The target is thymidylate synthase.

Target sequence: MYIKQSSILGWVLPVISGAHWGSWQMCPRARLVLVPDGFPPTSFSLKPGRERRTGKDEFPLLTTKRVFWKGVLEELLWFIKGSTNAKELSSKGVKIWDANGSRDFLDGLGFSTRQEGDLGPVYGFQWRHFGAEYKDMDSDYSGQGVDQLQKVIDTIKTNPDDRRIIMCAWNPKDLPLMALPPCHALCQFYVVNGELSCQLYQRSGDMGLGVPFNIASYALLTYMIAHIRGLQPGDFVHTLGDAHIYLNHIEPLKIQLQREPRPFPKLKILRKVEKIDDFKVEDFQIEGYNPHPTIKMEMAV

Starting minibinder sequence: SRREELDDEREFFKMQVAQAIRHALRRGDYTAAKSYAEIYLEYVKELDPEEAADAYNEAMAIIERIEAEDRRRRQ

The two are predicted to dock like this:
Amino acid sequence: MYIKQSSILGWVLPVISGAHWGSWQMCPRARLVLVPDGFPPTSFSLKPGRERRTGKDEFPLLTTKRVFWKGVLEELLWFIKGSTNAKELSSKGVKIWDANGSRDFLDGLGFSTRQEGDLGPVYGFQWRHFGAEYKDMDSDYSGQGVDQLQKVIDTIKTNPDDRRIIMCAWNPKDLPLMALPPCHALCQFYVVNGELSCQLYQRSGDMGLGVPFNIASYALLTYMIAHIRGLQPGDFVHTLGDAHIYLNHIEPLKIQLQREPRPFPKLKILRKVEKIDDFKVEDFQIEGYNPHPTIKMEMAV
Amino acid sequence: SRREELDDEREFFKMQVAQAIRHALRRGDYTAAKSYAEIYLEYVKELDPEEAADAYNEAMAIIERIEAEDRRRRQ
């Protein structure tokens, strides 16, 4: 079982192989346009590169439209840093969080005393300081909370067979403080035959715009951790709660489906990195990424 | 290319802003929802003024329709 580039629906786990996934969560709110004819899917699983007949090492960056790779890479490094400051990401030329950190947005949520850019205890904070008391984006949280990201990396070394290698961004206590509640809520890692695999649970997935970005983001995280631990990247399993296609995205997605897929690129890590905090944007090279052009999607309000 | 990178970022930024608008609409905060549509317009207008105006106008039309429907239900 593996990801098909030729179709947006190729990210949907075929029902015939659902038995291998056992008790995967069913989501009854999947829109009818998200479902292949004759299948009532409520969750999806995506596998990059597993079950290939040749030993291809492919990175799941879609080719039927271009994916914002700079955004994927800079955002992930920003999460790893533990930052909750949208302006730090924006200073790298990636503005995808700017609206959520704007004065008007924060005031509308009742955060009138927060500095502009302060997203609250979102992904980076939860990954590196889970359970610490959030104050602001500029505070020093050294040694506070649970460093879930480092704990995952350490456990992969000391007990790779552990069944509890989990990192969770869904912190109910902190949800009222977040500028936006997490969509990609929880991931779990496992090691089999020297391969590091990741399962992402994502509660809400915009199939037109968000899901391709989310796949690339967690595949990149898996590559980074595998590199540190001397493992090969394995499978990526993507479980979606509410996977949806907005009505005004249907025609653009039909255009994308007519496009002939191109080979997946390769991701190279250009130097030996031993600590997750030491990765830099220059350490990564995408080779052989030749996608079709970006497809304009209308705003789905 | 740089133009292609900005086009890619704009498309993902659009998703983030739409999400913010939907969150505001669910809580009945129509002033905030309109403000978020303005944020999109302001950020994108120098890059692609026609696309920025189109997205803004479409978002505003939807927000104003929902606001009007809500007012009728409250009467």

Every structure and binding outcome here is computed from a model of the complex, not measured.

## Design 1: Phe12

Does the variant with isoleucine in place of Phe12, in the binder's first helix, bind more tightly than the starting design?

Prediction: Yes, far more tightly. Phenylalanine rests against the target's Ile96 and Phe213. Isoleucine keeps both partners and adds the target's Phe68, suggesting that a compact, branched side chain suits this hydrophobic patch better than a flat ring. Contacts shift elsewhere too, including a new salt bridge from binder Asp54 to target Lys296. This design becomes the current lead.

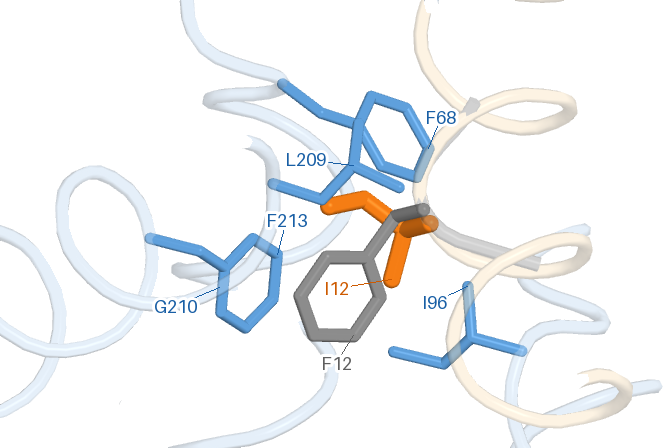
Isoleucine (orange) in place of Phe12 (gray), with target residues including Phe68, Ile96 and Phe213 in blue. The close-ups each come from a single predicted structure, whose polar contacts are dashed; some don't hold up in repeat predictions, and the text doesn't count them.

## Design 2: Asp7

In which direction does leucine in place of Asp7, in the binder's first helix, push binding?

Prediction: Sharply downward. The aspartate only grazes the target's Thr294, yet with leucine the binder can no longer be placed reliably on the target. The mutation trades a negative charge for a greasy side chain, but so faint a contact does not explain so large a loss. Asp7 stays.

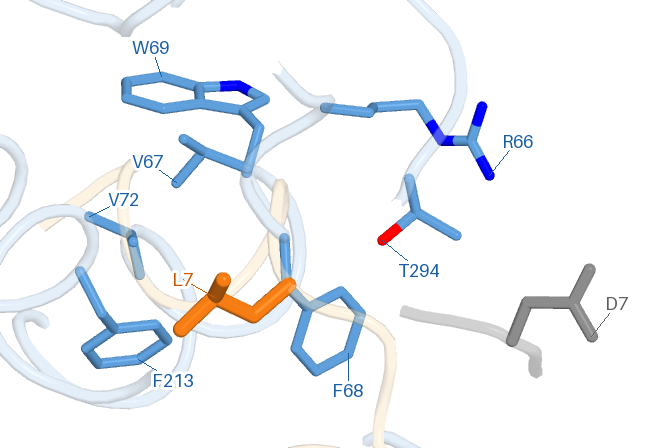
Leucine in place of Asp7, overlaid on the earlier pose near target Arg66, Phe68 and Thr294.

## Design 3: Gln16

Is tyrosine in place of Gln16, midway along the binder's first helix, bad news for binding?

Prediction: Yes, binding suffers badly. Glutamine makes hydrogen bonds to the target's Asn100 and the backbone of its Ile96, whereas the tyrosine variant has no dependable binding arrangement. A rigid, bulky ring probably cannot reproduce the bonds of a flexible amide in this space. The current lead is unchanged.

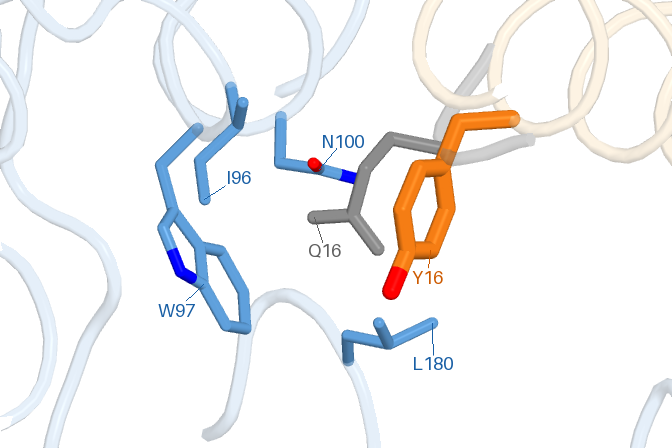
Tyrosine in place of Gln16, superimposed on the earlier pose beside target Ile96, Trp97 and Asn100.

## Design 4: Gln19

With serine in place of Gln19 in its first helix, does the binder retain, exceed or fall short of the current lead's binding?

Prediction: It roughly retains it. Glutamine just brushes the target's Leu180 and Cys183, and the shorter serine makes no lasting contact. Those light touches appear to contribute little. With no clear gain, the mutation is not carried forward.

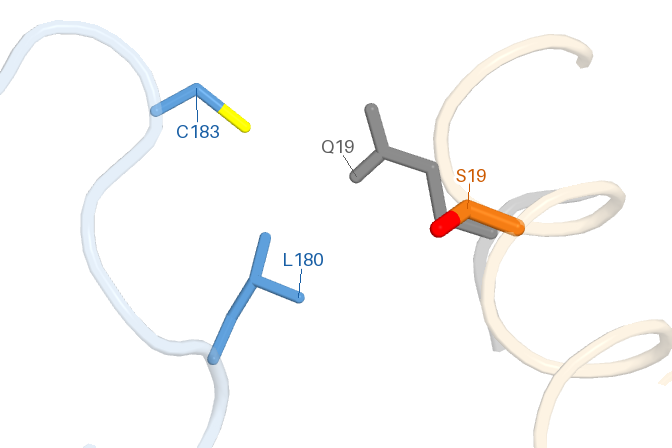
Serine in place of Gln19, with target Leu180 and Cys183.

## Design 5: Asp7

Would alanine in place of Asp7 make the binder a stronger or a weaker candidate?

Prediction: Much weaker, it seems. Aspartate's marginal contact with the target's Thr294 again gives way to an uncertain placement of the whole binder. Since small alanine and larger leucine both fare poorly at this first-helix position, bulk is an unlikely cause. The negative charge may matter, though the contacts do not show how. Asp7 is kept.

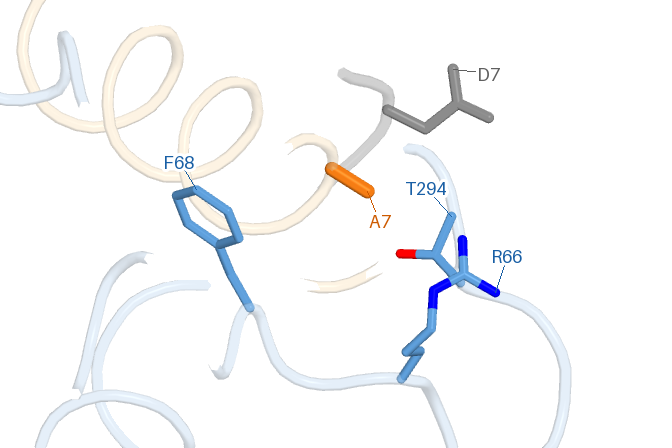
Alanine in place of Asp7, overlaid on the earlier pose with target Arg66, Phe68 and Thr294.

## Design 6: Ile12

Does the binder with asparagine in place of Ile12 hold the target more tightly than the current lead does?

Prediction: No, far less tightly. Isoleucine nestles among the target's Phe68, Ile96 and Phe213, while the asparagine variant yields no convincing complex. The two side chains are similar in size, so the likely problem is burying a polar amide among oily neighbors. Isoleucine remains.

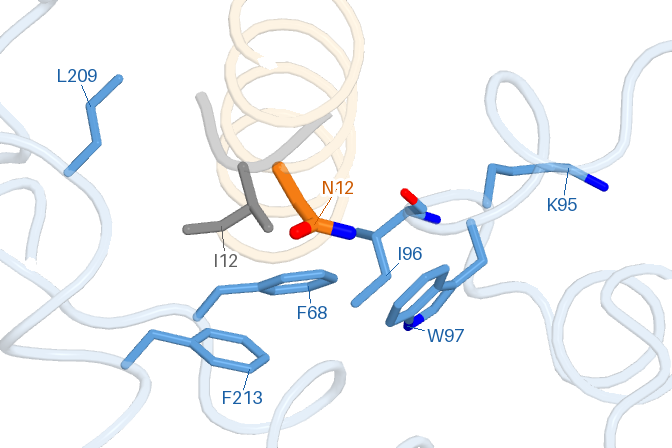
Asparagine in place of Ile12, set onto the earlier pose among target Phe68, Ile96 and Phe213.

## Design 7: Arg22

Which way does binding move with isoleucine in place of Arg22, late in the binder's first helix?

Prediction: Steeply downward. Arginine lies against the target's Tyr246 and Val301, and hydrogen bonds to Tyr246 and the backbone of Ala300. Isoleucine preserves only the Val301 contact, and the binder's Glu58 and Ile62 also lose interactions with target Met299. The site seems to need arginine's long reach and polar tip, so the current lead stands.

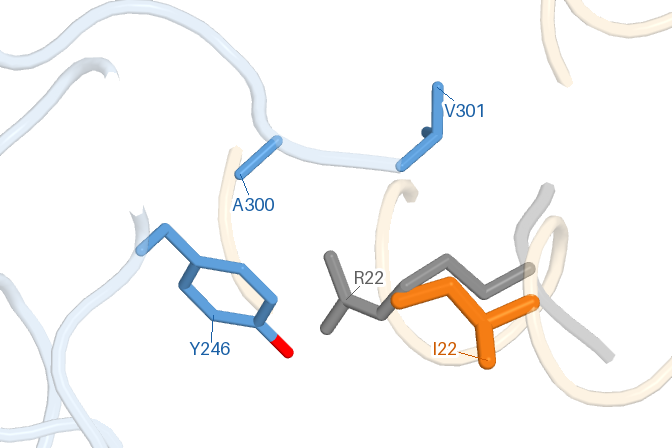
Isoleucine in place of Arg22, with target Tyr246, Ala300 and Val301.

## Design 8: Lys14

Does aspartate in place of Lys14, a charge reversal in the binder's first helix, spell trouble for binding?

Prediction: No, binding rises. Lysine touches the target's Met299 and hydrogen bonds to the backbone of its Met297. Aspartate keeps only the Met299 contact, while binder Glu11 trades its own bond to that backbone for a salt bridge with target Lys65.

A more negative surface may suit a region containing the target's Lys65 and Lys296, enough to outweigh the lost contacts. Asp14 joins Ile12 in the current lead.

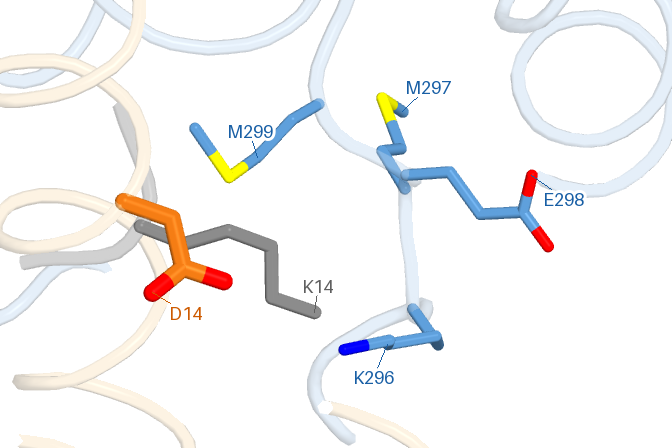
Aspartate in place of Lys14, alongside target Lys296, Met297, Glu298 and Met299.

## Design 9: Ala20

Does a binder with leucine in place of Ala20, in the first helix, match, beat or trail the current lead?

Prediction: It trails it. Alanine sits against the target's Phe105, and leucine reaches Ala99 and Asn100 as well. Along the helix, however, some contacts form while binder Phe13, Asp14 and Gln16 lose their packing with target Ile96, Met299 and Trp97, respectively. The added bulk may nudge the helix out of its best fit. Alanine is retained.

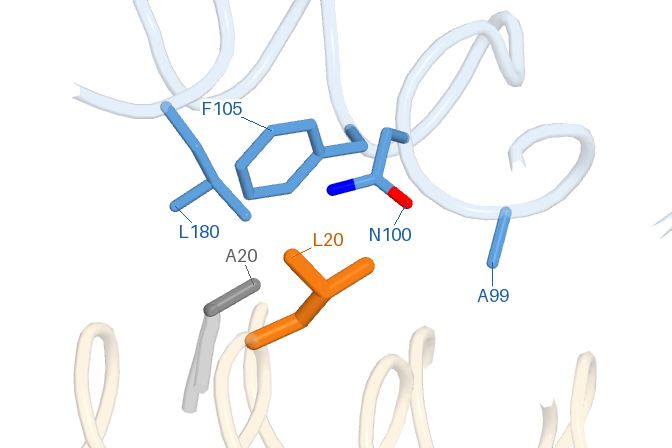
Leucine in place of Ala20, with target Ala99, Asn100 and Phe105.

## Design 10: Glu9

Is the binder a stronger or a weaker prospect with lysine in place of Glu9, in its first helix?

Prediction: Far weaker, it appears. Glutamate contacts the target's Phe68, Val94 and Lys95, and hydrogen bonds to the Lys95 backbone. Lysine holds on to Phe68 alone, and the salt bridge between binder Glu5 and target Lys70 disappears. A positive charge is probably unwelcome near these target lysines. The mutation is dropped.

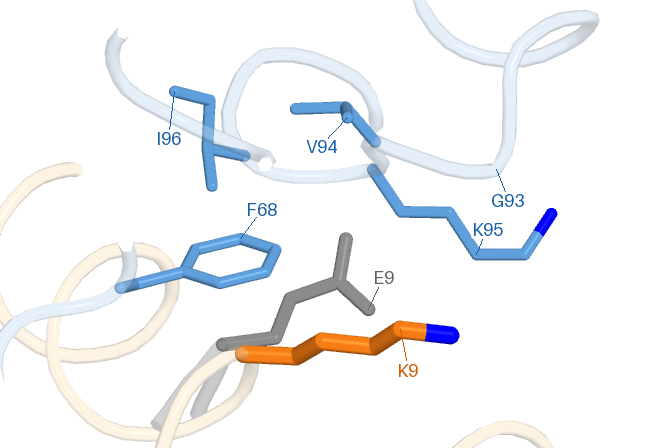
Lysine in place of Glu9, near target Phe68, Val94 and Lys95.

## Design 11: Ile12

Does leucine in place of Ile12 give the binder a tighter grip than the current lead has?

Prediction: No, a much looser one. Both isomers meet the target's Ile96 and Phe213, so the direct partners do not explain the gap. Nearby, binder Phe13 and Gln16 lose their packing against target Ile96 and Trp97. Leucine branches one carbon farther from the backbone, which may change how the first helix seats. The current lead keeps isoleucine.

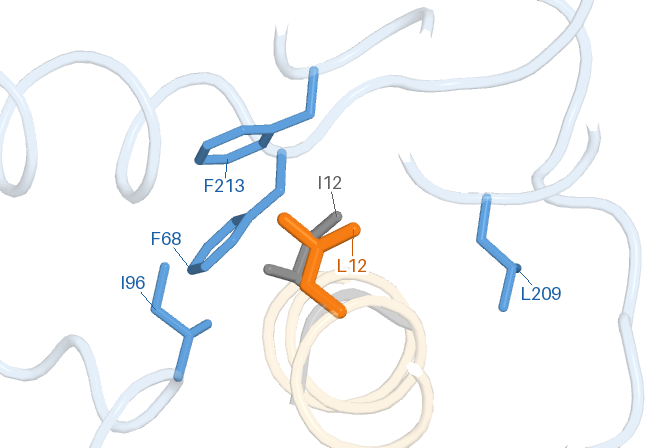
Leucine in place of Ile12, with target Phe68, Ile96, Leu209 and Phe213.

## Design 12: Ile39

In which direction does alanine in place of Ile39, in the binder's second helix, send binding?

Prediction: Upward. Either side chain touches the target's Asp104 and Phe105, but with alanine new contacts appear around it. Binder Val17 meets target Phe105, while binder Arg27 and Tyr36 gain hydrogen bonds to the target backbone at Gly108 and Phe105, respectively. The smaller residue plausibly lets the surfaces settle closer together. Ala39 is carried forward with Ile12 and Asp14.

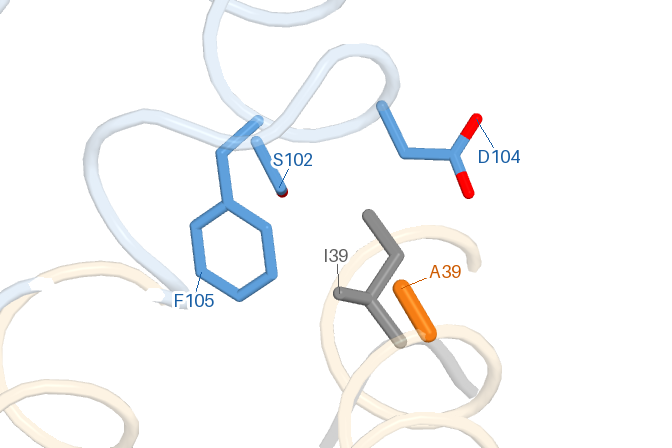
Alanine in place of Ile39, beside target Ser102, Asp104 and Phe105.

## Design 13: Tyr43

Is arginine in place of Tyr43, in the binder's second helix, bad news at the interface?

Prediction: Yes, binding suffers. Tyrosine spreads across the target's Asp98, Ala99 and Ser102, whereas arginine contacts only Ala99. Despite the opposite charges, no salt bridge to Asp98 appears. A broad ring seems to cover this surface better than a flexible chain, and Tyr43 stays.

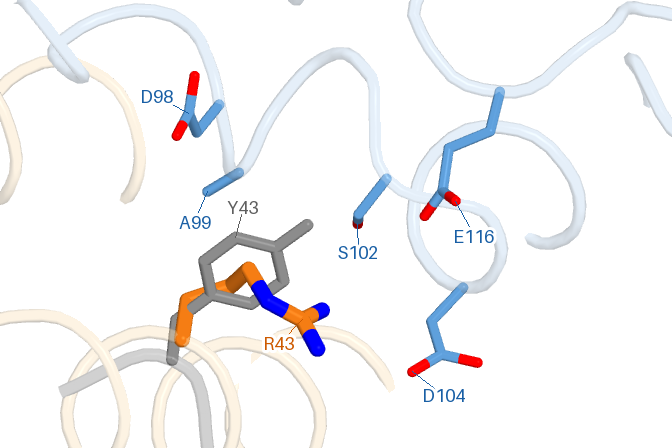
Arginine in place of Tyr43, with target Asp98, Ala99 and Ser102.

## Design 14: Arg65

With lysine in place of Arg65 in the binder's third helix, is the current lead's binding retained, exceeded or reduced?

Prediction: Retained, more or less. Arginine skims Val301, the target's last residue. Lysine forms a hydrogen bond to that residue's backbone, but binder Tyr36 loses one to target Gly108. The charge is preserved and the two changes may offset each other. The mutation is not adopted.

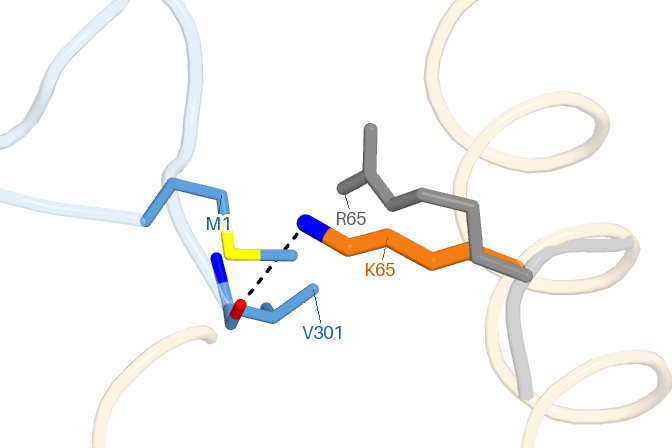
Lysine in place of Arg65, with target Met1 and Val301.

## Design 15: Ile12

Would tyrosine in place of Ile12 yield a stronger or a weaker binder?

Prediction: Weaker, it seems. Like isoleucine, tyrosine reaches from the first helix to the target's Ile96 and Phe213, although the distant bond from binder Tyr36 to target Gly108 is lost. The contacts offer little explanation, but the result fits a preference for isoleucine's particular nonpolar shape. The current lead holds.

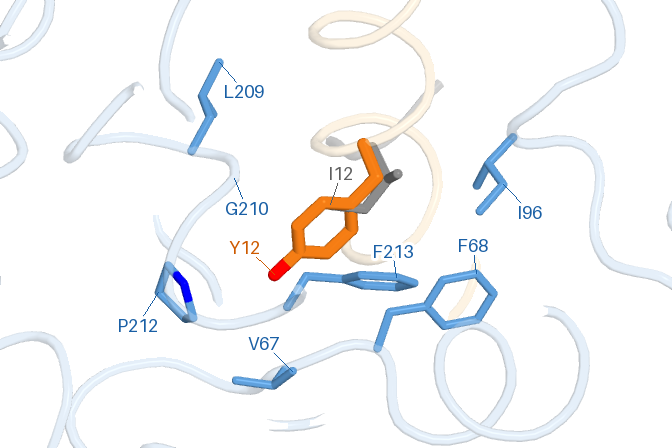
Tyrosine in place of Ile12, among target Phe68, Ile96, Leu209 and Phe213.

## What the target wants

The best overall is Design 12, with isoleucine in place of Phe12, aspartate in place of Lys14 and alanine in place of Ile39. It is predicted to bind far better than the starting design.

Final sequence: SRREELDDEREIFDMQVAQAIRHALRRGDYTAAKSYAEAYLEYVKELDPEEAADAYNEAMAIIERIEAEDRRRRQ

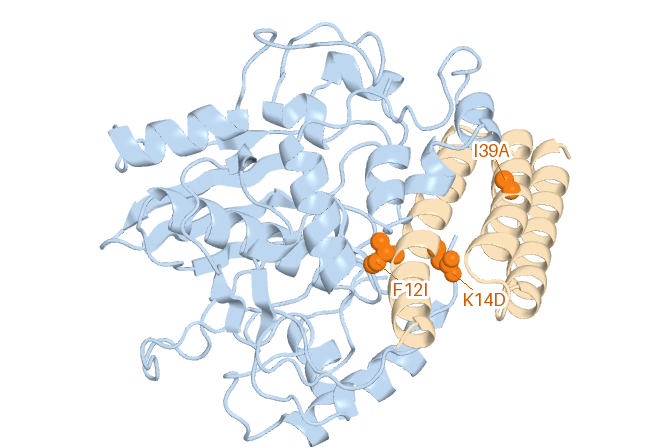
The final complex, with the target in pale blue, the binder in pale orange and the mutated side chains as orange spheres.

The binder's first helix carries most of the modelled interface. The predictions favor isoleucine at position 12, against the target's Ile96 and Phe213, over aromatic rings, polar asparagine and even leucine. They also favor the hydrogen bonding side chains of binder Glu9, Gln16 and Arg22, which face target Lys95, Asn100 and Tyr246, respectively. Acidic residues do best among those tried at binder positions 7, 9 and 14.

Around the target's Phe105, the predictions favor small side chains, with alanine at binder positions 20 and 39, while position 43 prefers tyrosine's ring to arginine. Binder positions 19 and 65 each tolerate the one mild mutation tried. The changes to avoid are adding bulk at positions 16, 20 or 39, reversing the charge of Glu9, giving up the polar reach of Arg22, and assuming that a residue such as Asp7 is expendable because it hardly meets the target.